Tuning a minibinder against a DUF3024 domain-containing protein

The target is a DUF3024 domain-containing protein, possibly just one domain of it. Its binding site spans strands, loops and part of a helix, and offers charged side chains, aromatic rings and exposed backbone.

Target sequence: MAPWVYDPQSGGVKIPPRIFDEICKKAEIFASSRAWYPKTQLKLRFKSQFCYVDTFEEGDLRLMPLCRLRHFNQERWSFAVFTYGNERYEPCWFPDGKSEGTLEAALEVCEQFIV

The binder is a 68-residue minibinder with two helices joined by a loop.

Starting sequence: QKRSEEEEEEERRFERRRERAEQKQLELAQEFLEQLQNNHDEESVEELIGILQIYYPLLRQYLKRLNQ

The predicted pose of the binder on its target:
Amino acid sequence: MAPWVYDPQSGGVKIPPRIFDEICKKAEIFASSRAWYPKTQLKLRFKSQFCYVDTFEEGDLRLMPLCRLRHFNQERWSFAVFTYGNERYEPCWFPDGKSEGTLEAALEVCEQFIV
Amino acid sequence: QKRSEEEEEEERRFERRRERAEQKQLELAQEFLEQLQNNHDEESVEELIGILQIYYPLLRQYLKRLNQ
């Protein structure tokens, strides 16, 4: 196994359906403060421990993948960025070098890729 | 075929957005590599290592494209 291909992210905890709306509201509040909003908006989908974050523009029928968040608890998330050249979610780290952080911190990293 | 034209137009719009997203990711990888070349002190190197962890997926994409 090559060190530079090491995947430090695994596991996670199923996102309880009762908190889906709270997670969506956090993402919407984050987005509403950003320069790309409202031309570009976020759409969240939940599947087990994952929250998939896609982008769309008004009038678009197809969503563009942005990132996949992995849930440990409401204050602890890891994430993977969707790369269009490889067409897959690839693990990423937070600016402080940690593999886990807040949902907003993950979105702050990923927003660089919004077009 | 009005419906067919709308589907083709939406597909082109999606493809343009996809191409822009990929180009943005490649540009960020290139900017990181330029920062790496320009930083020589120990604190700059540690900062760049942290940034490398963030940009690792983009660098893999960039290197793959160079090797086509």
């Amino acid at each position: 196994m090559a060190p530079w291909v090491y995947d430090p992210q695994s596991g996670g905890v199923k996102i309880p359906p009762r908190i889906f709306d709270e997670i969506c509201k956090k993402a919407e509040i984050f987005a509403s403060s950003r320069a790309w909003y409202p031309k570009t908006q976020l759409k969240l989908r939940f599947k087990s421990q994952f929250c998939y974050v896609d982008t769309f523009e008004e009038g678009d029928l197809r969503l563009m993948p942005l990132c996949r968040l992995r849930h440990f608890n409401q204050e602890r998330w890891s994430f993977a960025v969707f790369t269009y050249g490889n067409e897959r979610y690839e693990p990423c780290w937070f600016p402080d070098g940690k593999s886990e952080g807040t949902l907003e911190a993950a979105l702050e990293v990923c927003e660089q890729f919004i077009v | 075929q009005k419906r067919s034209e709308e589907e083709e137009e939406e597909e082109r719009r999606f493809e343009r957005r996809r191409e822009r997203a990929e180009q943005k990711q490649l540009e960020l990888a290139q900017e990181f590599l330029e920062q790496l070349q320009n930083n020589h002190d120990e604190e700059s190197v540690e900062e760049l290592i942290g940034i490398l962890q963030i940009y690792y997926p983009l660098l893999r994409q960039y290197l793959k494209r160079l090797n086509q």

All structures and binding effects here are computed rather than measured, and may be mistaken. Each mutant is made from the baseline, the best design so far, and compared with it. Mutations are always in the binder, and carry forward only when the mutant becomes the baseline.

1. Does R13K favour binding or disfavour it? Result: neither, the prediction suggests, so the starting design remains the baseline. In the first helix, R13 forms a salt bridge with target D60 and a hydrogen bond to the backbone of target G59. Lysine keeps only the salt bridge, and binder E10 loses its hydrogen bond to the backbone of target L61. These backbone bonds seem dispensable.

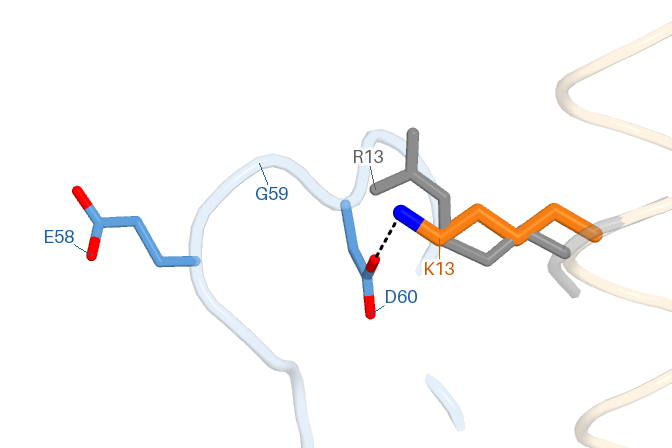
R13K beside target E58, G59 and D60, with the old side chain gray, the new one orange and target residues blue. Throughout, dashed lines are the polar contacts of just the one model drawn; only those that persist from model to model count as bonds in the text.

2. Do R17K and I54T together impair binding? Result: no, they improve predicted binding, and both enter the baseline. In the first helix, K17 keeps arginine's salt bridge to target D60 and its contact with M64, and turns simple packing against target E57 into a salt bridge. In the second helix, T54 trades isoleucine's contact with target P95 for one with V109, and hydrogen bonds to the target backbone at W93 and F94. Binder K24 also gains a bond to the backbone of target I114. Either mutation, or both, could be responsible.

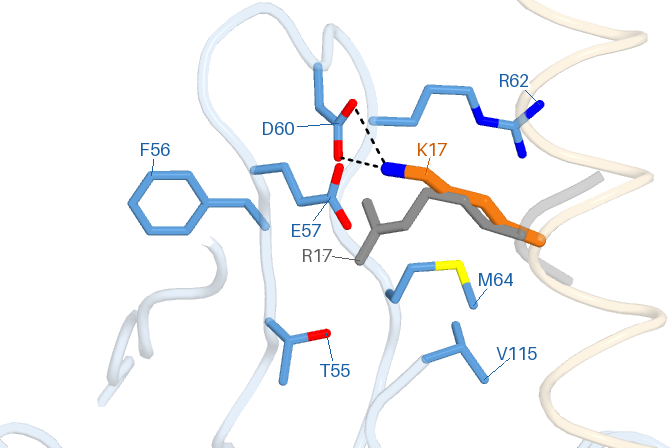
R17K among target residues including E57, D60, R62 and M64.

3. Does F14I reduce the binder's affinity? Result: yes, predicted affinity decreases, and F14 stays. This first-helix ring lies against target R62 and M64, whereas isoleucine reaches only R62. Binder R18 also loses its hydrogen bond to the backbone of target Y84. A broad ring probably covers these long target side chains better than a short, branched group can.

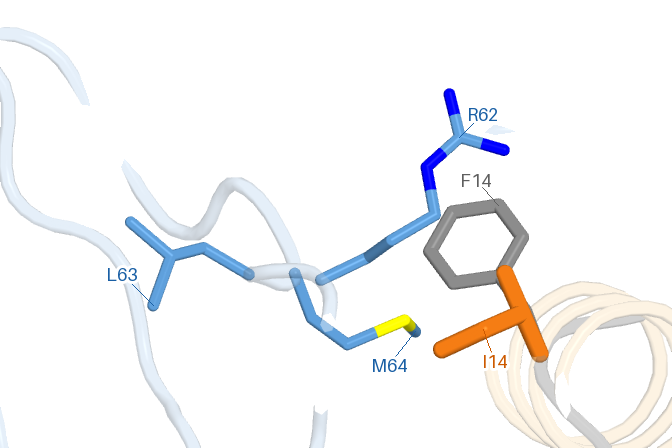
F14I beside target R62, L63 and M64.

4. Would T54V be a gain or a loss for binding? Result: neither one, as modelled, so T54 is kept. Valine resembles threonine in shape but has no hydroxyl. It gives up the backbone bonds to target W93 and F94 and the contact with V109, and rests on target P95. The hydroxyl therefore seems unnecessary, perhaps because nonpolar packing can substitute for it.

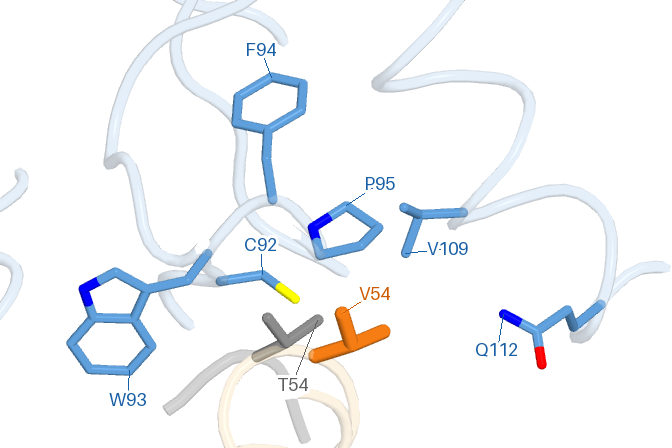
T54V among target residues including W93, F94, P95 and V109.

5. Tighter or looser binding after K17I? Result: looser, by prediction, and K17 stays. Lysine pairs with the acidic target residues E57 and D60, which uncharged isoleucine cannot do. That is a plausible cause, but the mutant cannot be placed reliably on the target, so its contacts are unknown.

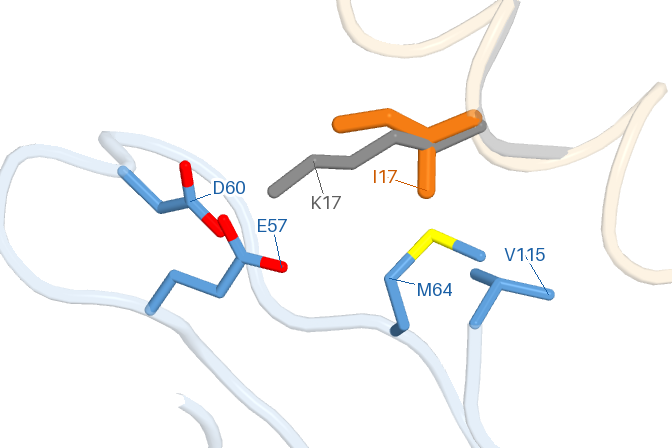
K17I laid onto the earlier design's pose, near target E57, D60, M64 and V115.

6. Does E11D favour binding or disfavour it? Result: neither, it seems from the prediction, and the baseline stands. E11, in the first helix, only grazes target R62, while the shorter aspartate forms a salt bridge with it. An ion pair may bring little when both partners are already well served by water.

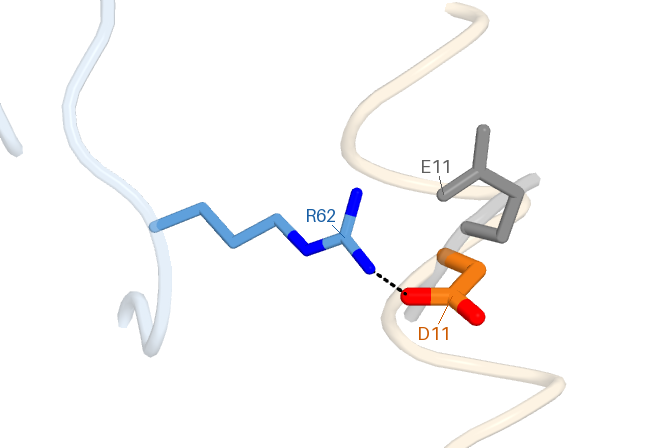
E11D beside target R62.

7. Does L58V impair binding to the target? Result: no, modelled binding improves, and V58 joins the baseline. Both side chains meet target F113 from the second helix. The differences appear nearby, where binder T54 now touches target P95 and binder P57 touches target V81. The smaller valine may let this helix settle more snugly.

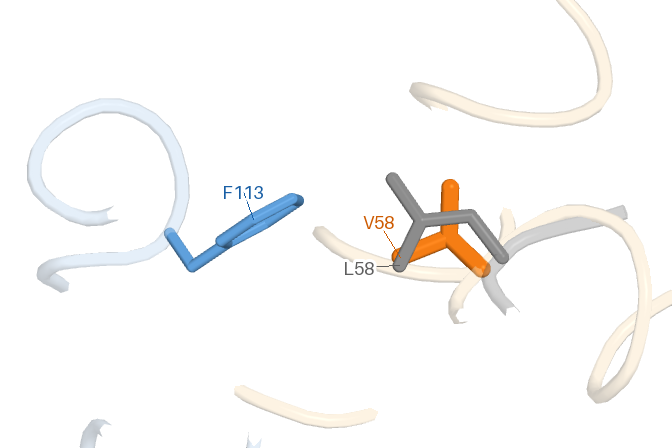
L58V beside target F113.

8. Does E43L reduce affinity for the target? Result: yes, computed affinity falls, so E43 remains. Neither residue at this loop position makes lasting contact with the target. Elsewhere, binder Q25 gains contact with target F113 and binder L28 with target Q112, which does not explain the decline. A charged residue may simply suit the loop better than an oily one.

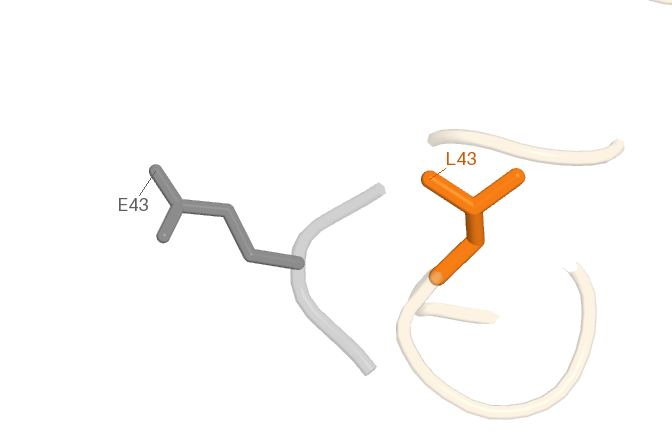
E43L, with the old binder laid onto the new pose and no target residue close enough to draw.

9. Would F14Q be a gain or a loss for binding? Result: a predicted loss, and the mutation is dropped. Where phenylalanine covers target R62 and M64, glutamine merely brushes target L61 and R62. Binder R18 also ends up near target R62, positive against positive. As with isoleucine, losing the ring's packing is a likely cause.

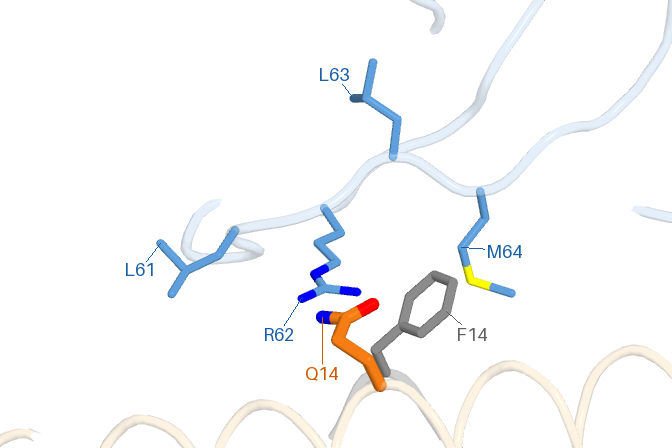
F14Q beside target L61, R62, L63 and M64.

10. Tighter or looser binding after Q53I? Result: looser in the model, so Q53 stays. This second-helix glutamine leans on target W93. Isoleucine keeps that contact and adds target G97, so the contacts do not account for the outcome. Touching more of the target need not make a better design.

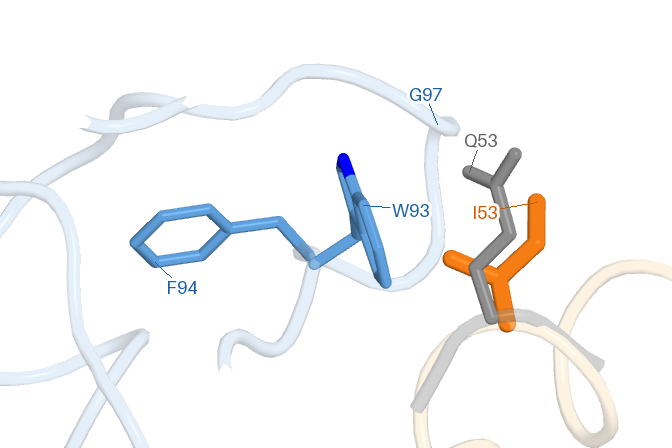
Q53I beside target W93, F94 and G97.

11. Does F14E favour binding or disfavour it? Result: it is predicted to disfavour it, and F14 is retained. Glutamate still touches target R62, but loses target M64 and brings a negative charge close to target D60. Binder T54 gains a hydrogen bond to target Q112, apparently not enough to compensate. Repulsion may add to the cost of removing the ring.

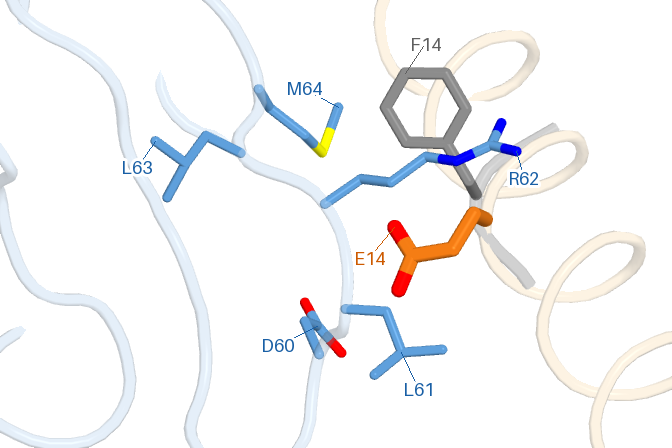
F14E among target residues including D60, R62 and M64.

12. Do E6G and Q53I together impair binding? Result: yes, predicted binding is impaired, and neither is kept. Position 6, early in the first helix, has no persistent target contact before or after, and position 53 rests on target W93 either way. The contacts offer no explanation. Glycine can destabilise a helix, but Q53I is unfavourable alone, so the part played by E6G is unclear.

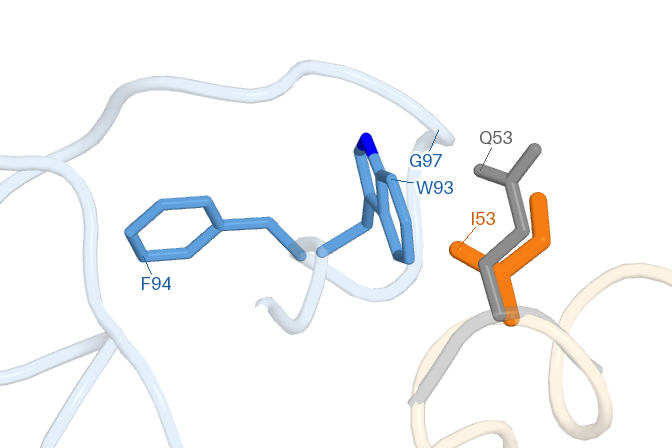
The Q53I mutation of this pair, beside target W93, F94 and G97.

13. Does V58Y reduce the binder's affinity? Result: yes, affinity is expected to decrease, and V58 stays. Tyrosine reaches target V81 as well as F113, but binder T54 loses target P95 and V109. Contacts shift along the first helix too: binder R20 replaces A21 against target V115, and binder K24 and Q25 meet target F113. The bulky ring probably props the second helix out of place, consistent with valine outperforming leucine.

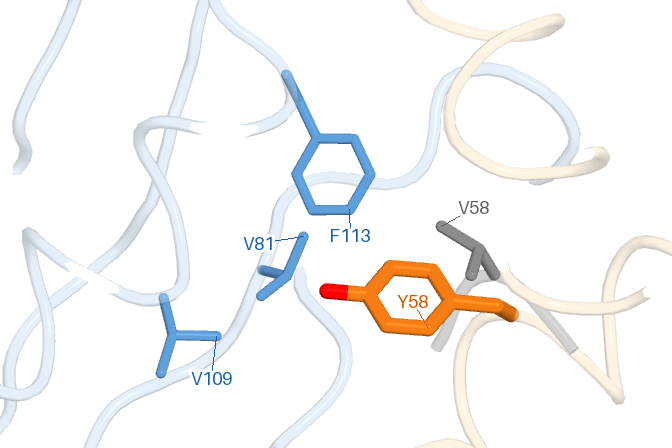
V58Y beside target V81, V109 and F113.

14. Would N39P be a gain or a loss for binding? Result: a computed gain, and P39 enters the baseline. Neither asparagine nor proline at this loop position stays in touch with the target, so contacts give no reason. Proline restricts backbone motion and might help hold the helices in a suitable arrangement.

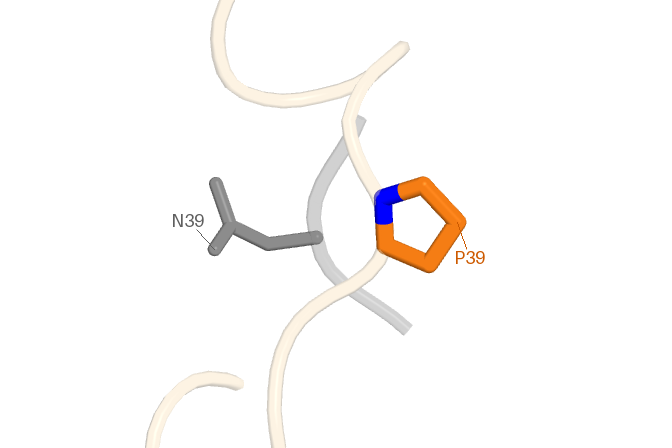
N39P, with no target residue close enough to draw.

15. Tighter or looser binding after K24W? Result: tighter, as predicted by the model, and this mutant becomes the baseline. In the first helix, lysine touches target V115 and hydrogen bonds to the backbone of target I114. Tryptophan keeps V115, adds target F113 and bonds to the backbone of target Q112 instead, while binder Y55 loses its packing against Q112. A large ring with a hydrogen bond donor seems well matched to this mix of nonpolar side chains and accessible backbone.

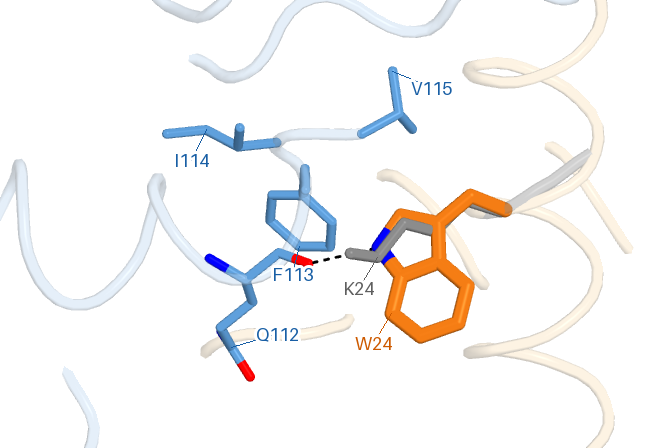
K24W beside target Q112, F113, I114 and V115.

16. Does E9P favour binding or disfavour it? Result: neither, as far as the prediction shows, so E9 remains. Neither residue has a stable target contact, though binder Y55 regains its packing against target Q112. Proline usually disrupts helices, and may be tolerated here because it sits early in the first helix, outside the interface.

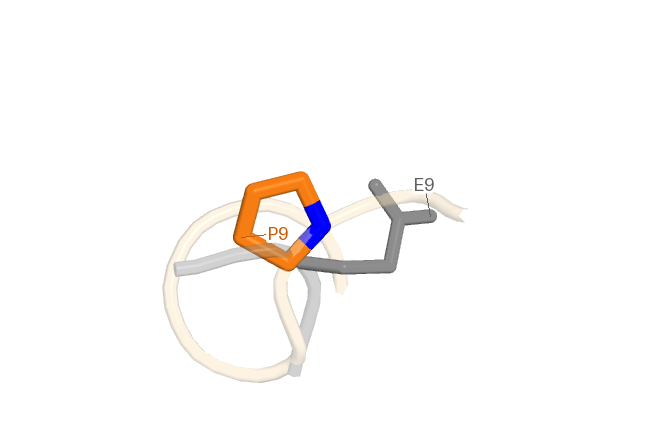
E9P, with no target residue near enough to be shown.

17. Does Q61L impair binding to the target? Result: no, modelled binding is left intact, and the baseline is unchanged. From the second helix, glutamine touches target T83 and G85 and hydrogen bonds to the target backbone at Y84 and G85. Leucine exchanges all this for packing against target N86, and binder Y55 again meets target Q112. The new packing may offset the lost bonds.

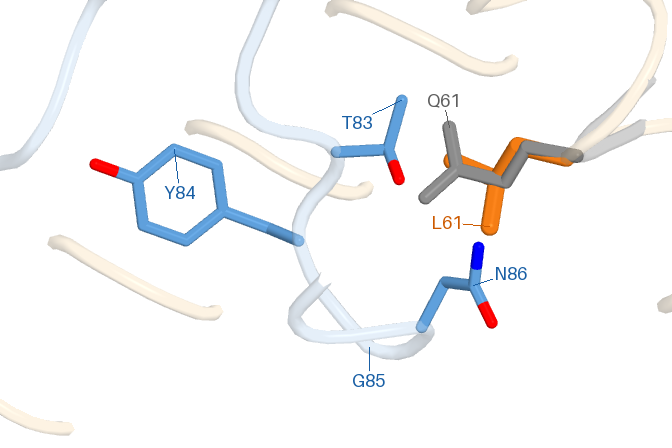
Q61L beside target T83, Y84, G85 and N86.

18. Do T54Q and P57Q together reduce affinity? Result: yes, predicted affinity drops sharply, and both are discarded. Q54 retains threonine's contacts with target P95 and V109 and its hydrogen bond to Q112. A helical turn away, Q57 keeps target E90 but swaps proline's contacts with target V81 and C92 for packing and a backbone bond at P91. Binder Q53 and Y55 gain hydrogen bonds to target G97 and Q112, respectively. Losing proline's compact nonpolar fit is a plausible cause, though neither mutation is tested alone.

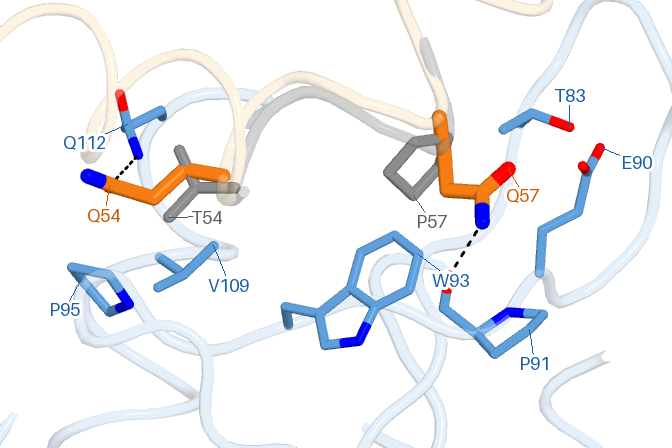
T54Q and P57Q among target residues including E90, P91, P95, V109 and Q112.

19. Would Y55L be a gain or a loss for binding? Result: a predicted gain, and L55 joins the baseline. The second-helix tyrosine only skims target Q112 and F113, whereas leucine sits against F113. Binder P57 loses its contact with target E90. Leucine probably fits this aromatic surface better than the longer, more polar tyrosine.

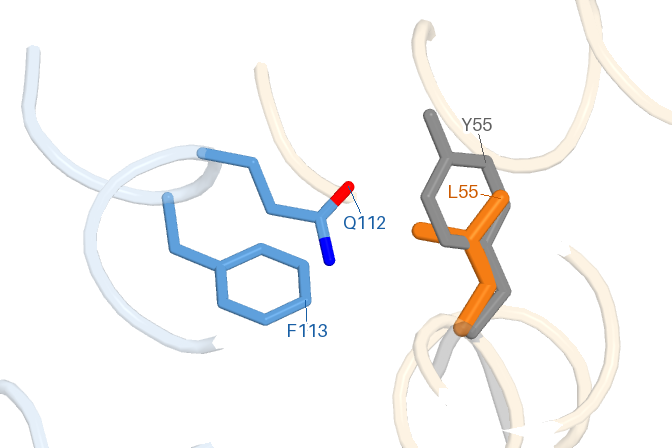
Y55L beside target Q112 and F113.

This last baseline is the best design overall. It carries R17K, K24W, N39P, I54T, Y55L and L58V, and is predicted to bind far better than the starting design, with a confidently modelled interface.

Final sequence: QKRSEEEEEEERRFERKRERAEQWQLELAQEFLEQLQNPHDEESVEELIGILQTLYPVLRQYLKRLNQ

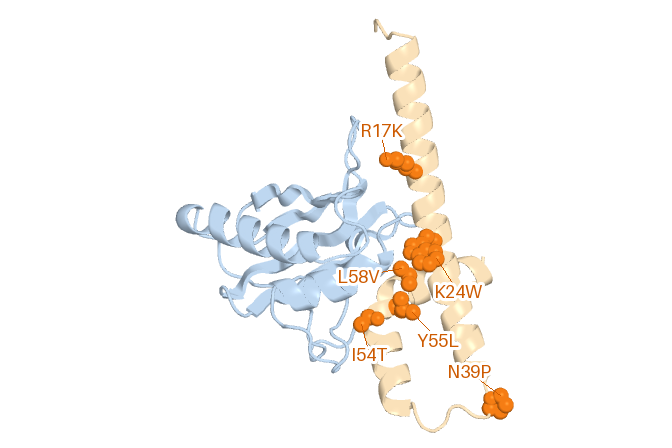
The whole final complex, with the target pale blue, the binder pale orange and side chains that differ from the start as orange spheres.

What does this target want from a binder? The predictions favour well-fitted nonpolar side chains around target F113: tryptophan at binder position 24, leucine at 55 and a small valine at 58, alongside the unchanged L28. They also favour phenylalanine at 14, across target R62 and M64, and a positive side chain at 17, facing target E57 and D60.

On the second helix, threonine or valine serves at 54, and P57 appears worth keeping against target V81 and C92. Binder R18, A21, E22 and Q25 engage the region around target Y84, although no mutant tests them. In the binder's loop, the predictions prefer proline at 39 and glutamate over leucine at 43.

The predictions argue against removing the ring at 14, placing isoleucine at 17 or 53, adding bulk at 58, or putting glutamine at both 54 and 57. They favour side chains that fit their patch of the target over those that merely add contacts.